# Substitutions in a nanobody against a Virgibacillus ester cyclase

The starting design was a 117-residue nanobody (VHH), modelled against an ester cyclase from Virgibacillus with both its CDR3 loop and one face of its framework resting on the target. All structures and outcomes described here were predicted computationally, and none was tested by experiment.

Target sequence: MIQKHEKLYDNWMAIWNGDFRKIPDMIHKDFVGHWPDHDVEGIFGLEEAVKMGRAYFYDIRFEPVIPPICDGNRLSGYWKMTAHYLGNMEDAKADKGTPVIFKGMDILVFEDGKCMEYYVISDTMSLMKQLQIG

Starting nanobody sequence: QVQLQESGGGLVQAGGSLRLSCAASGSNFRRYRYGWYRQAPGKQRELVAVINGGDTTYADSVKGRFTISRDNAKNTVYLQMDSLRPEDTAVYYCNAFGISSFFGIYWGQGTQVTVSS

The two are predicted to dock like this:
């Protein structure tokens, strides 16, 4: 029991690390993810968002910075992505291979044992500066 | 944020051609990667083509028949669909993804393509 929410969050990290096999077991078919300026809907939307985000980088590693916390049906974590830039954004001046660190916090809301709703805030400005965007 | 508007769908006979357009408004057009997806009735939405800078990628089912392109001056992404088949019948969606929206996807409302035998 003490490890259950930590394992759930590790599975969430595994999805972002490219293990899409976790999605059917963990993610509700009616999932809605709330990014600051748009929503991501359903299992298809989540998988596409992850794939598209990963397509800018290689050697991608998502992991919790500290153990996640749980209160009732809500699971929250402070996560970190480390990666190397692929050099494939037209607006970015950073070289291919530039190491990046990207951090954020999120809340996963569970219903019927699966994540139904998701909220995230992340330090996008820091990542844009590291990639030399704009 | 970006807003996407598809156009150019319609009814066409097998072997025919259509050109879909996706007009983007809002933020810097060049900052986004663009794609075309399609969804046939009762099926999951699937990738058709992606353009990222000068690089293009196509689903195996459309290679050699479809061409994705973009016009930075008009803030528009195109899908040229040639040698159309009845199995290409679907609602076609444009999407945009950029680092500023960060792992999020903007979608258009879709445009219907119907290919008759």
């Amino acid at each position: 029991m003490i490890q259950k929410h930590e394992k759930l969050y590790d599975n969430w990290m595994a999805i972002w690390n490219g293990d899409f096999r976790k999605i059917p077991d963990m993610i509700h078919k009616d999932f809605v993810g709330h990014w600051p300026d748009h929503d991501v809907e359903g299992i298809f939307g989540l998988e596409e968002a992850v794939k598209m985000g990963r397509a800018y980088f290689y050697d991608i590693r998502f992991e919790p910075v500290i153990p996640p916390i749980c209160d009732g049906n809500r699971l929250s974590g402070y996560w970190k992505m480390t990666a190397h830039y692929l050099g494939n954004m037209e607006d970015a001046k950073a070289d291919k291979g530039t190491p990046v660190i990207f951090k954020g916090m999120d809340i996963l809301v569970f219903e019927d044992g699966k994540c139904m709703e998701y909220y995230v805030i992340s330090d996008t400005m820091s990542l844009m500066k590291q990639l030399q965007i704009g | 944020q970006v807003q996407l508007q598809e156009s150019g769908g319609g009814l066409v006979q097998a072997g025919g051609s259509l050109r879909l357009s996706c007009a983007a408004s809002g933020s810097n057009f060049r900052r986004y990667r663009y794609g075309w997806y399609r969804q046939a009735p009762g099926k999951q939405r699937e990738l058709v083509a992606v353009i990222n800078g000068g690089d293009t990628t196509y689903a195996d089912s459309v290679k050699g028949r479809f061409t994705i392109s973009r016009d930075n001056a008009k803030n528009t992404v195109y899908l040229q669909m040639d040698s159309l088949r009845p199995e290409d019948t679907a609602v076609y969606y444009c999407n945009a993804f950029g680092i500023s929206s960060f792992f999020g996807i903007y979608w258009g409302q879709g445009t219907q393509v119907t290919v008759s035998s």

Residues are numbered sequentially along each chain, not by an antibody scheme. The binder's framework residues Tyr37, Arg45 and Trp107 gathered around target Phe44, and Tyr37 also hydrogen-bonded to target Glu48. CDR3 lay along the helical stretch from target Glu48 to Tyr56 and reached the neighbouring strands and loops. Binder Arg30 and Arg70 formed salt bridges with target Glu90, and binder Arg31 formed one with Asp91. Each step made a substitution in the best design so far and was judged against that design.

## Step 1: F97I

Phe97, in CDR3, rested against target Met52, Gly53 and Tyr56, and its backbone hydrogen-bonded to that tyrosine. With isoleucine in its place, the design ranked lower and was set aside. The variant could not be placed reliably on the target, so its contacts offered no explanation, although a shorter, branched side chain might cover the helix less well than a flat ring.

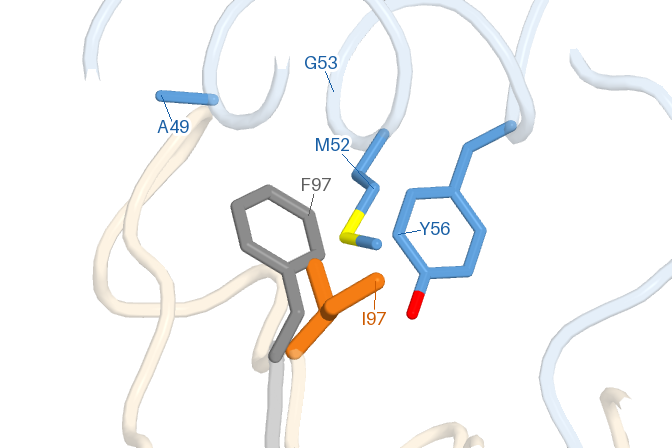
The F97I site with target Met52, Gly53 and Tyr56, showing the old side chain in gray, the new one in orange and target residues in blue. Only one of the repeated predictions is pictured each time, with dashes for its possible hydrogen bonds; the description keeps to bonds found in a majority of the models.

## Step 2: I105L

Further along CDR3, Ile105 touched target Glu48 and Ala49 and made a backbone hydrogen bond to His38. Leucine was predicted to be harmless but no better, and was not adopted. It added contact with target Met52 and lost the bond to His38, while binder Ser101 gained a hydrogen bond to target Asp37. These changes may have roughly cancelled.

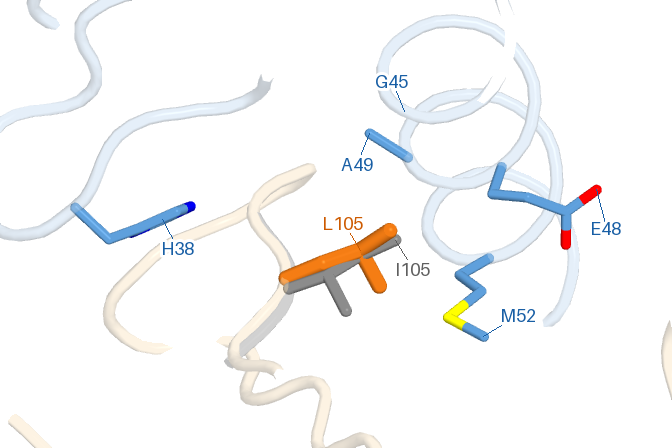
I105L beside target His38, Glu48, Ala49 and Met52.

## Step 3: F102N

The binder's Phe102, in CDR3, leaned on the target's own Phe102 and made a backbone hydrogen bond to target Trp35. Replacing it with asparagine sent computed binding up sharply, and the substitution was carried forward.

Asn102 lay against target Pro36 and hydrogen-bonded to Thr124, and the nanobody shifted. Binder Ser100 gained a hydrogen bond to target Asp91 and contact with Ile133, while binder Ile105 exchanged its hydrogen bond to His38 for packing against it. Binder Arg33 lost its bond to the target's Met52 backbone, and Ile99 parted from target Leu127. The smaller, polar side chain probably let the loop settle more favorably, so the gain need not have come from its own hydrogen bond alone.

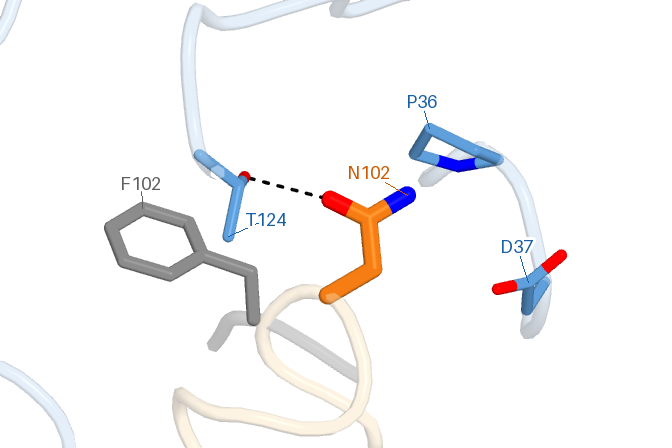
F102N near target Pro36, Asp37 and Thr124, with the old binder laid onto the new pose.

## Step 4: S100F

Ser100 of CDR3, now bonded to target Asp91 and touching Ile133, was changed to phenylalanine. The variant scored far below the best design so far and was dropped. The ring reached a largely hydrophobic group of target residues, including Trp16, Phe57, Phe62 and Met81, but the pose moved and the serine's contacts disappeared. Binder Phe97, Asn102 and Phe103 also came away from target Tyr56, Pro36 and Phe102, respectively. Accommodating the ring apparently cost more than its burial returned.

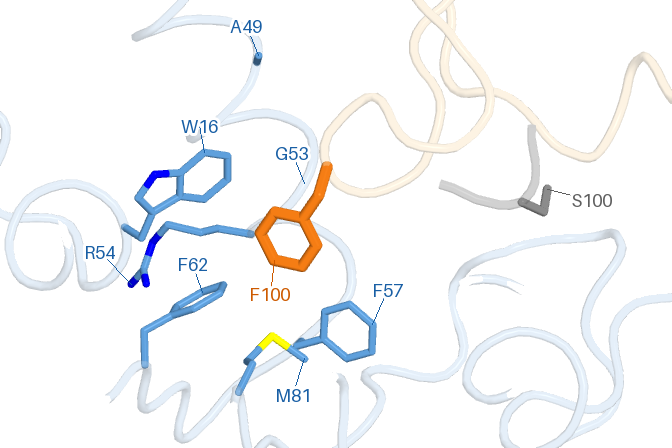
S100F among target Trp16, Phe57, Phe62 and Met81, with the old binder superimposed on the new pose.

## Step 5: S100V

The same serine, with its links to target Asp91 and Ile133, was next replaced by valine. The modelled interface deteriorated severely, and serine stayed. Valine met target Phe102 and Leu127 in another shifted pose, in which binder Phe103 lost target Phe102 and binder Ile105 lost Met52. Both hydrophobic replacements had removed the bond to Asp91 and moved the binder, suggesting that a small polar residue here helped keep the loop in register.

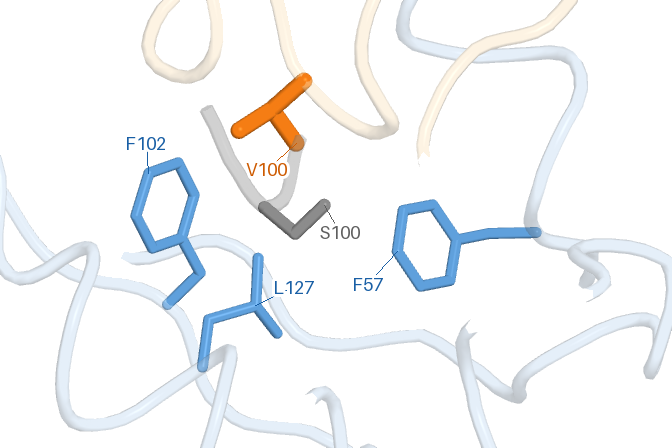
S100V with target Phe57, Phe102 and Leu127, the old binder overlaid on the new pose.

## Step 6: S101D

Ser101, also in CDR3, only grazed target Asp37. The aspartate variant ranked higher and became the best design so far. Asp101 made no persistent contact with the target, so the contacts did not explain the gain; an effect on loop conformation or overall charge was possible.

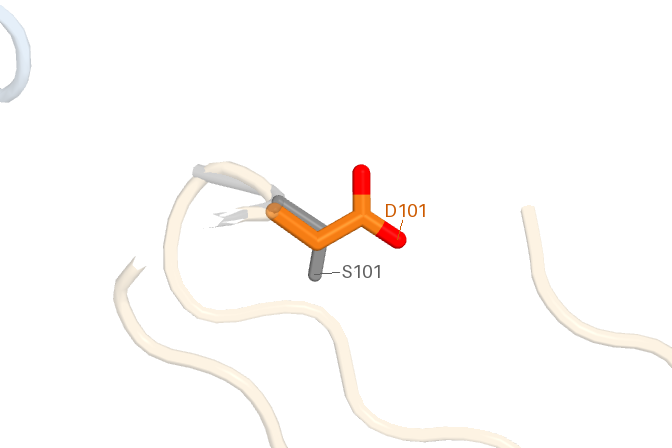
The S101D site, with no target residue near enough to be drawn.

## Step 7: R31K

By this stage Arg31, in CDR1, made only marginal contact with target Asp91. Lysine left computed binding essentially unchanged, and arginine was retained. The lysine touched Asp91 just as lightly, consistent with a peripheral position where either positive side chain would serve.

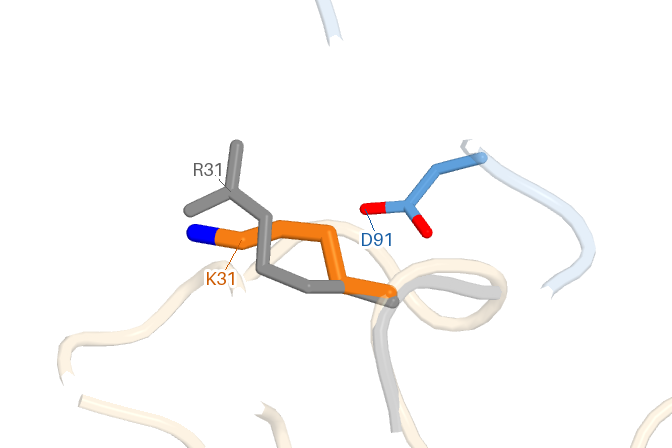
R31K next to target Asp91.

## Step 8: I99R

Ile99 of CDR3 nestled among target Tyr56, Phe57 and Met89. Arginine was predicted to be very harmful and was rejected. No dependable pose emerged from which to read new contacts, but a long, charged side chain was probably a poor match for this aromatic and hydrophobic patch.

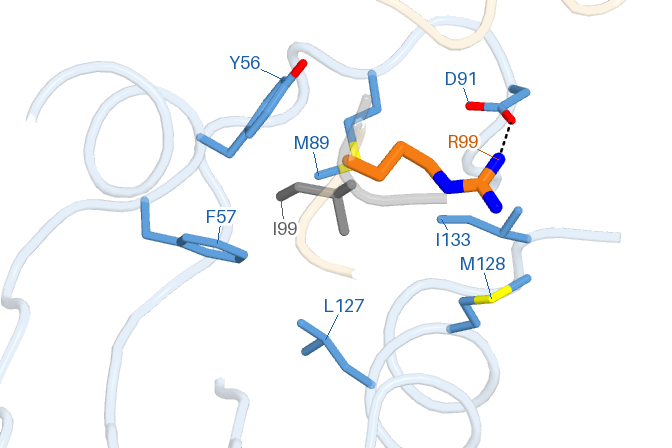
I99R with target Tyr56, Phe57, Met89 and neighbouring residues.

## Step 9: I105V

Ile105, whose partners on the target were now His38, Ala49 and Met52, was shortened to valine. The design ranked about level with the best design so far, which was kept. Valine held His38 and Met52 but no longer reached Ala49, while binder Arg33, Tyr37 and Trp107 picked up target Tyr56, Met52 and Phe44, respectively. Together with the leucine result, this suggested that this CDR3 position tolerated several aliphatic shapes.

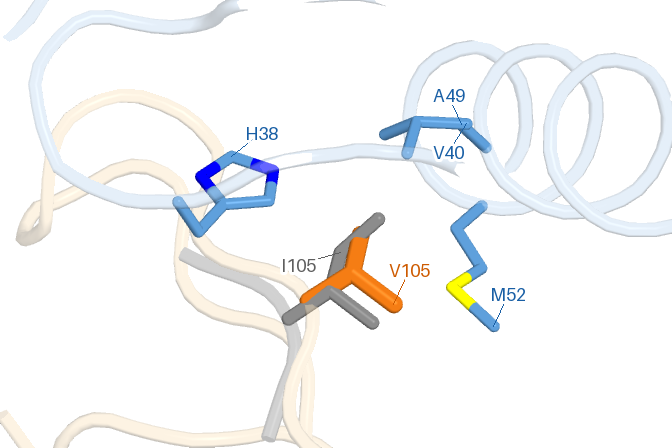
I105V with target His38, Val40, Ala49 and Met52.

## Step 10: F97E

Binder Phe97 still covered target Met52, Gly53 and Tyr56 when it was replaced by glutamate. Computed binding went down steeply, and the variant was discarded. Of those partners Glu97 kept only Met52, and binder Ile99 lost target Phe57; new contacts elsewhere, such as binder Arg33 on target Tyr56, did not compensate. A glycine leaves a shallow, open patch on a helix, which a ring could plausibly cover much better than a carboxylate that favors water.

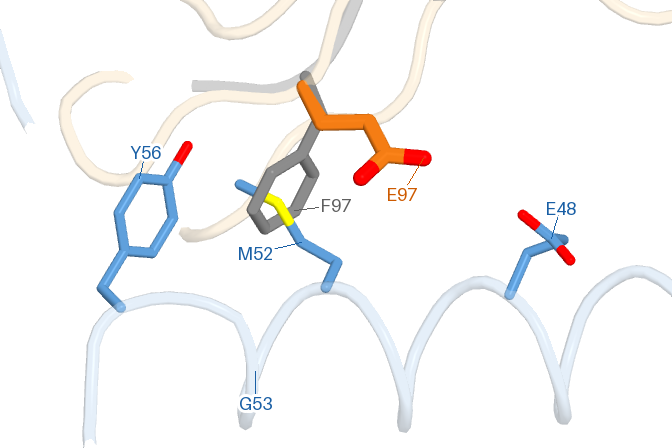
F97E with target Glu48, Met52, Gly53 and Tyr56.

## Step 11: G53Y

The binder's Gly53, in CDR2, brushed target Glu90. Introducing tyrosine made no appreciable difference to the ranking, and glycine remained. The new ring lay against Glu90, so there was room for it, but covering a charged loop residue seemed to offer little.

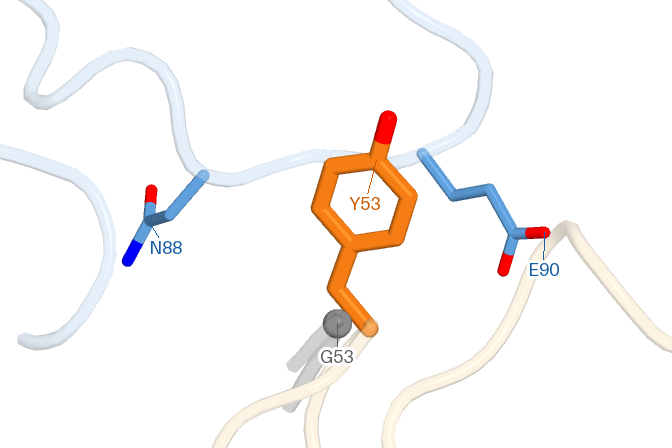
G53Y near target Asn88 and Glu90.

## Step 12: Y106W

Tyr106, at the end of CDR3, had touched target Asp37 and His38 in the starting design but no longer held any stable contact. With tryptophan the modelled interface improved, and the substitution was kept. Trp106 rested on both Asp37 and His38, although binder Phe103 lost a backbone hydrogen bond to the histidine. The larger indole probably spanned a gap that tyrosine could not close in this pose.

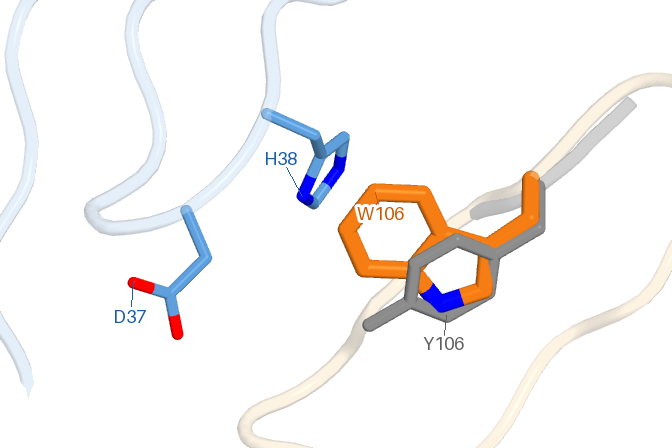
Y106W alongside target Asp37 and His38.

## Step 13: G98S

Gly98, in CDR3, had no lasting contact with the target. The serine variant scored above the best design so far and replaced it. Serine had no lasting contact either, leaving the gain unexplained at the interface. Being less flexible than glycine, it may have steadied the loop between binder Phe97 and Ile99.

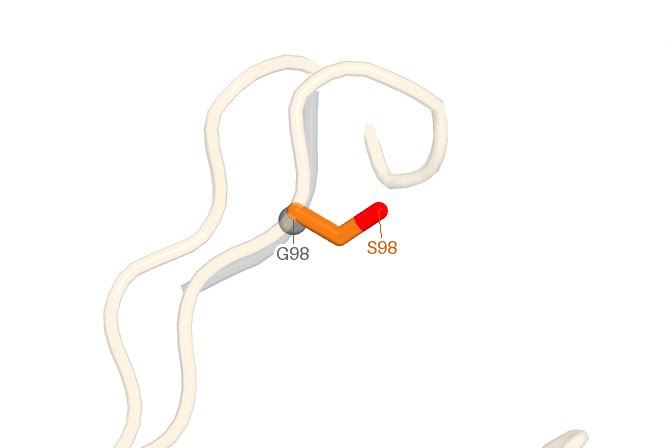
The G98S site, where no target residue is close enough to appear.

## Step 14: F97L

Binder Phe97, on target Met52, Gly53 and Tyr56, was changed to leucine. The design ranked far lower, so phenylalanine was retained. Leucine touched Met52 and Tyr56 but missed Gly53. Binder Asn102 gained contacts with target Pro36 and Asp37, but binder Ile99 traded target Phe57 for Leu127, Ser100 lost its bond to target Asp91, and Gln44 left target Phe44. Since isoleucine, glutamate and leucine had all fared worse, the position appeared to need the size and flatness of the ring as well as its hydrophobicity.

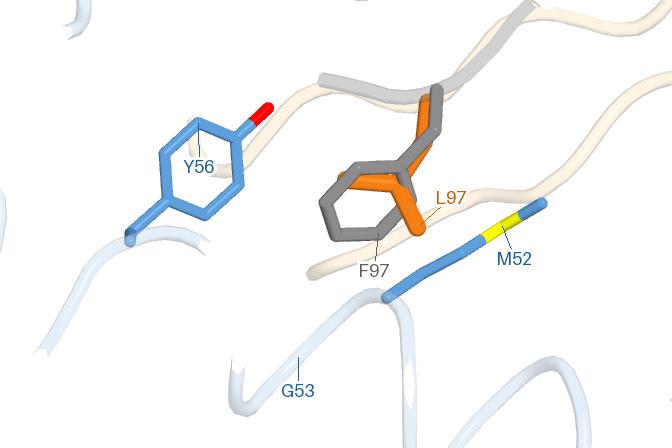
F97L with target Met52, Gly53 and Tyr56.

## Step 15: G104Q

Gly104 of CDR3 made only glancing contact with target His38. Glutamine was predicted to be strongly harmful and was not carried forward. It touched target Asp37 and His38 and hydrogen-bonded to the Asp37 backbone, and binder Phe103 regained its backbone bond to His38. However, binder Ser100, Phe103 and Ile105 lost their packing against target Ile133, Leu127 and His38, respectively. The added side chain probably made its contacts by displacing the surrounding loop.

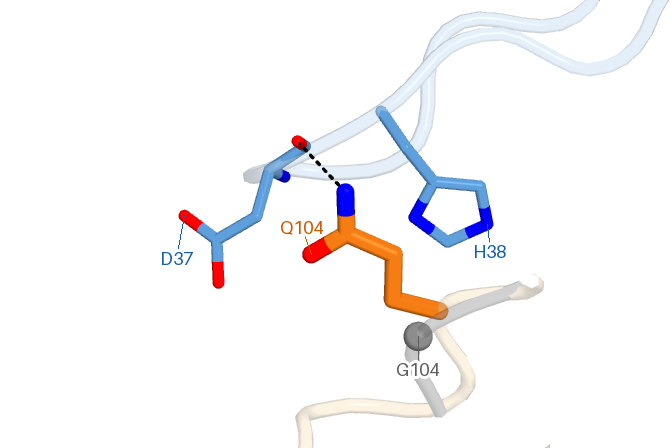
G104Q beside target Asp37 and His38.

## The final design: G98S/S101D/F102N/Y106W

The best design overall carried G98S/S101D/F102N/Y106W, all in CDR3. It ranked far higher than the starting design, and its interface was predicted with confidence.

Final nanobody sequence: QVQLQESGGGLVQAGGSLRLSCAASGSNFRRYRYGWYRQAPGKQRELVAVINGGDTTYADSVKGRFTISRDNAKNTVYLQMDSLRPEDTAVYYCNAFSISDNFGIWWGQGTQVTVSS

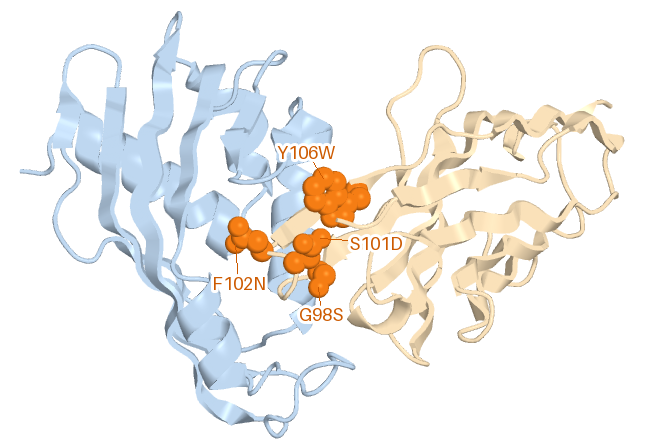
The whole final complex, with the target in pale blue, the binder in pale orange and the side chains that differ from the start as orange spheres.

## What the predictions favored against this target

The predictions favored a CDR3 that combined hydrophobic anchors with small polar residues. The binder's anchors were an aromatic ring at 97, over target Met52, Gly53 and Tyr56, and a nonpolar side chain at 99, against target Tyr56, Phe57 and Met89. Serine at 100 and asparagine at 102 supplied hydrogen bonds to target Asp91 and Thr124, and tryptophan at 106 reached target Asp37 and His38. Position 105 accepted each aliphatic residue tried, while binder Ser98 and Asp101 helped without steady target contact.

Around this core, binder Phe103 met target Phe102, Thr124 and Leu127, the framework's Tyr37, Gln44 and Arg45 surrounded target Phe44, binder Asn52 bonded to the target's Asn88 backbone, and binder Arg30 and Arg70 paired with target Glu90. These positions were never varied, so their preferences remained untested.

The predictions disfavored losing the ring at 97, placing a charge at 97 or 99, making 100 hydrophobic, and replacing the glycine at 104 with a long side chain. At 100 and 104, additional local contacts came with losses along the rest of CDR3, so a substitution was best judged by how the whole loop sat afterwards.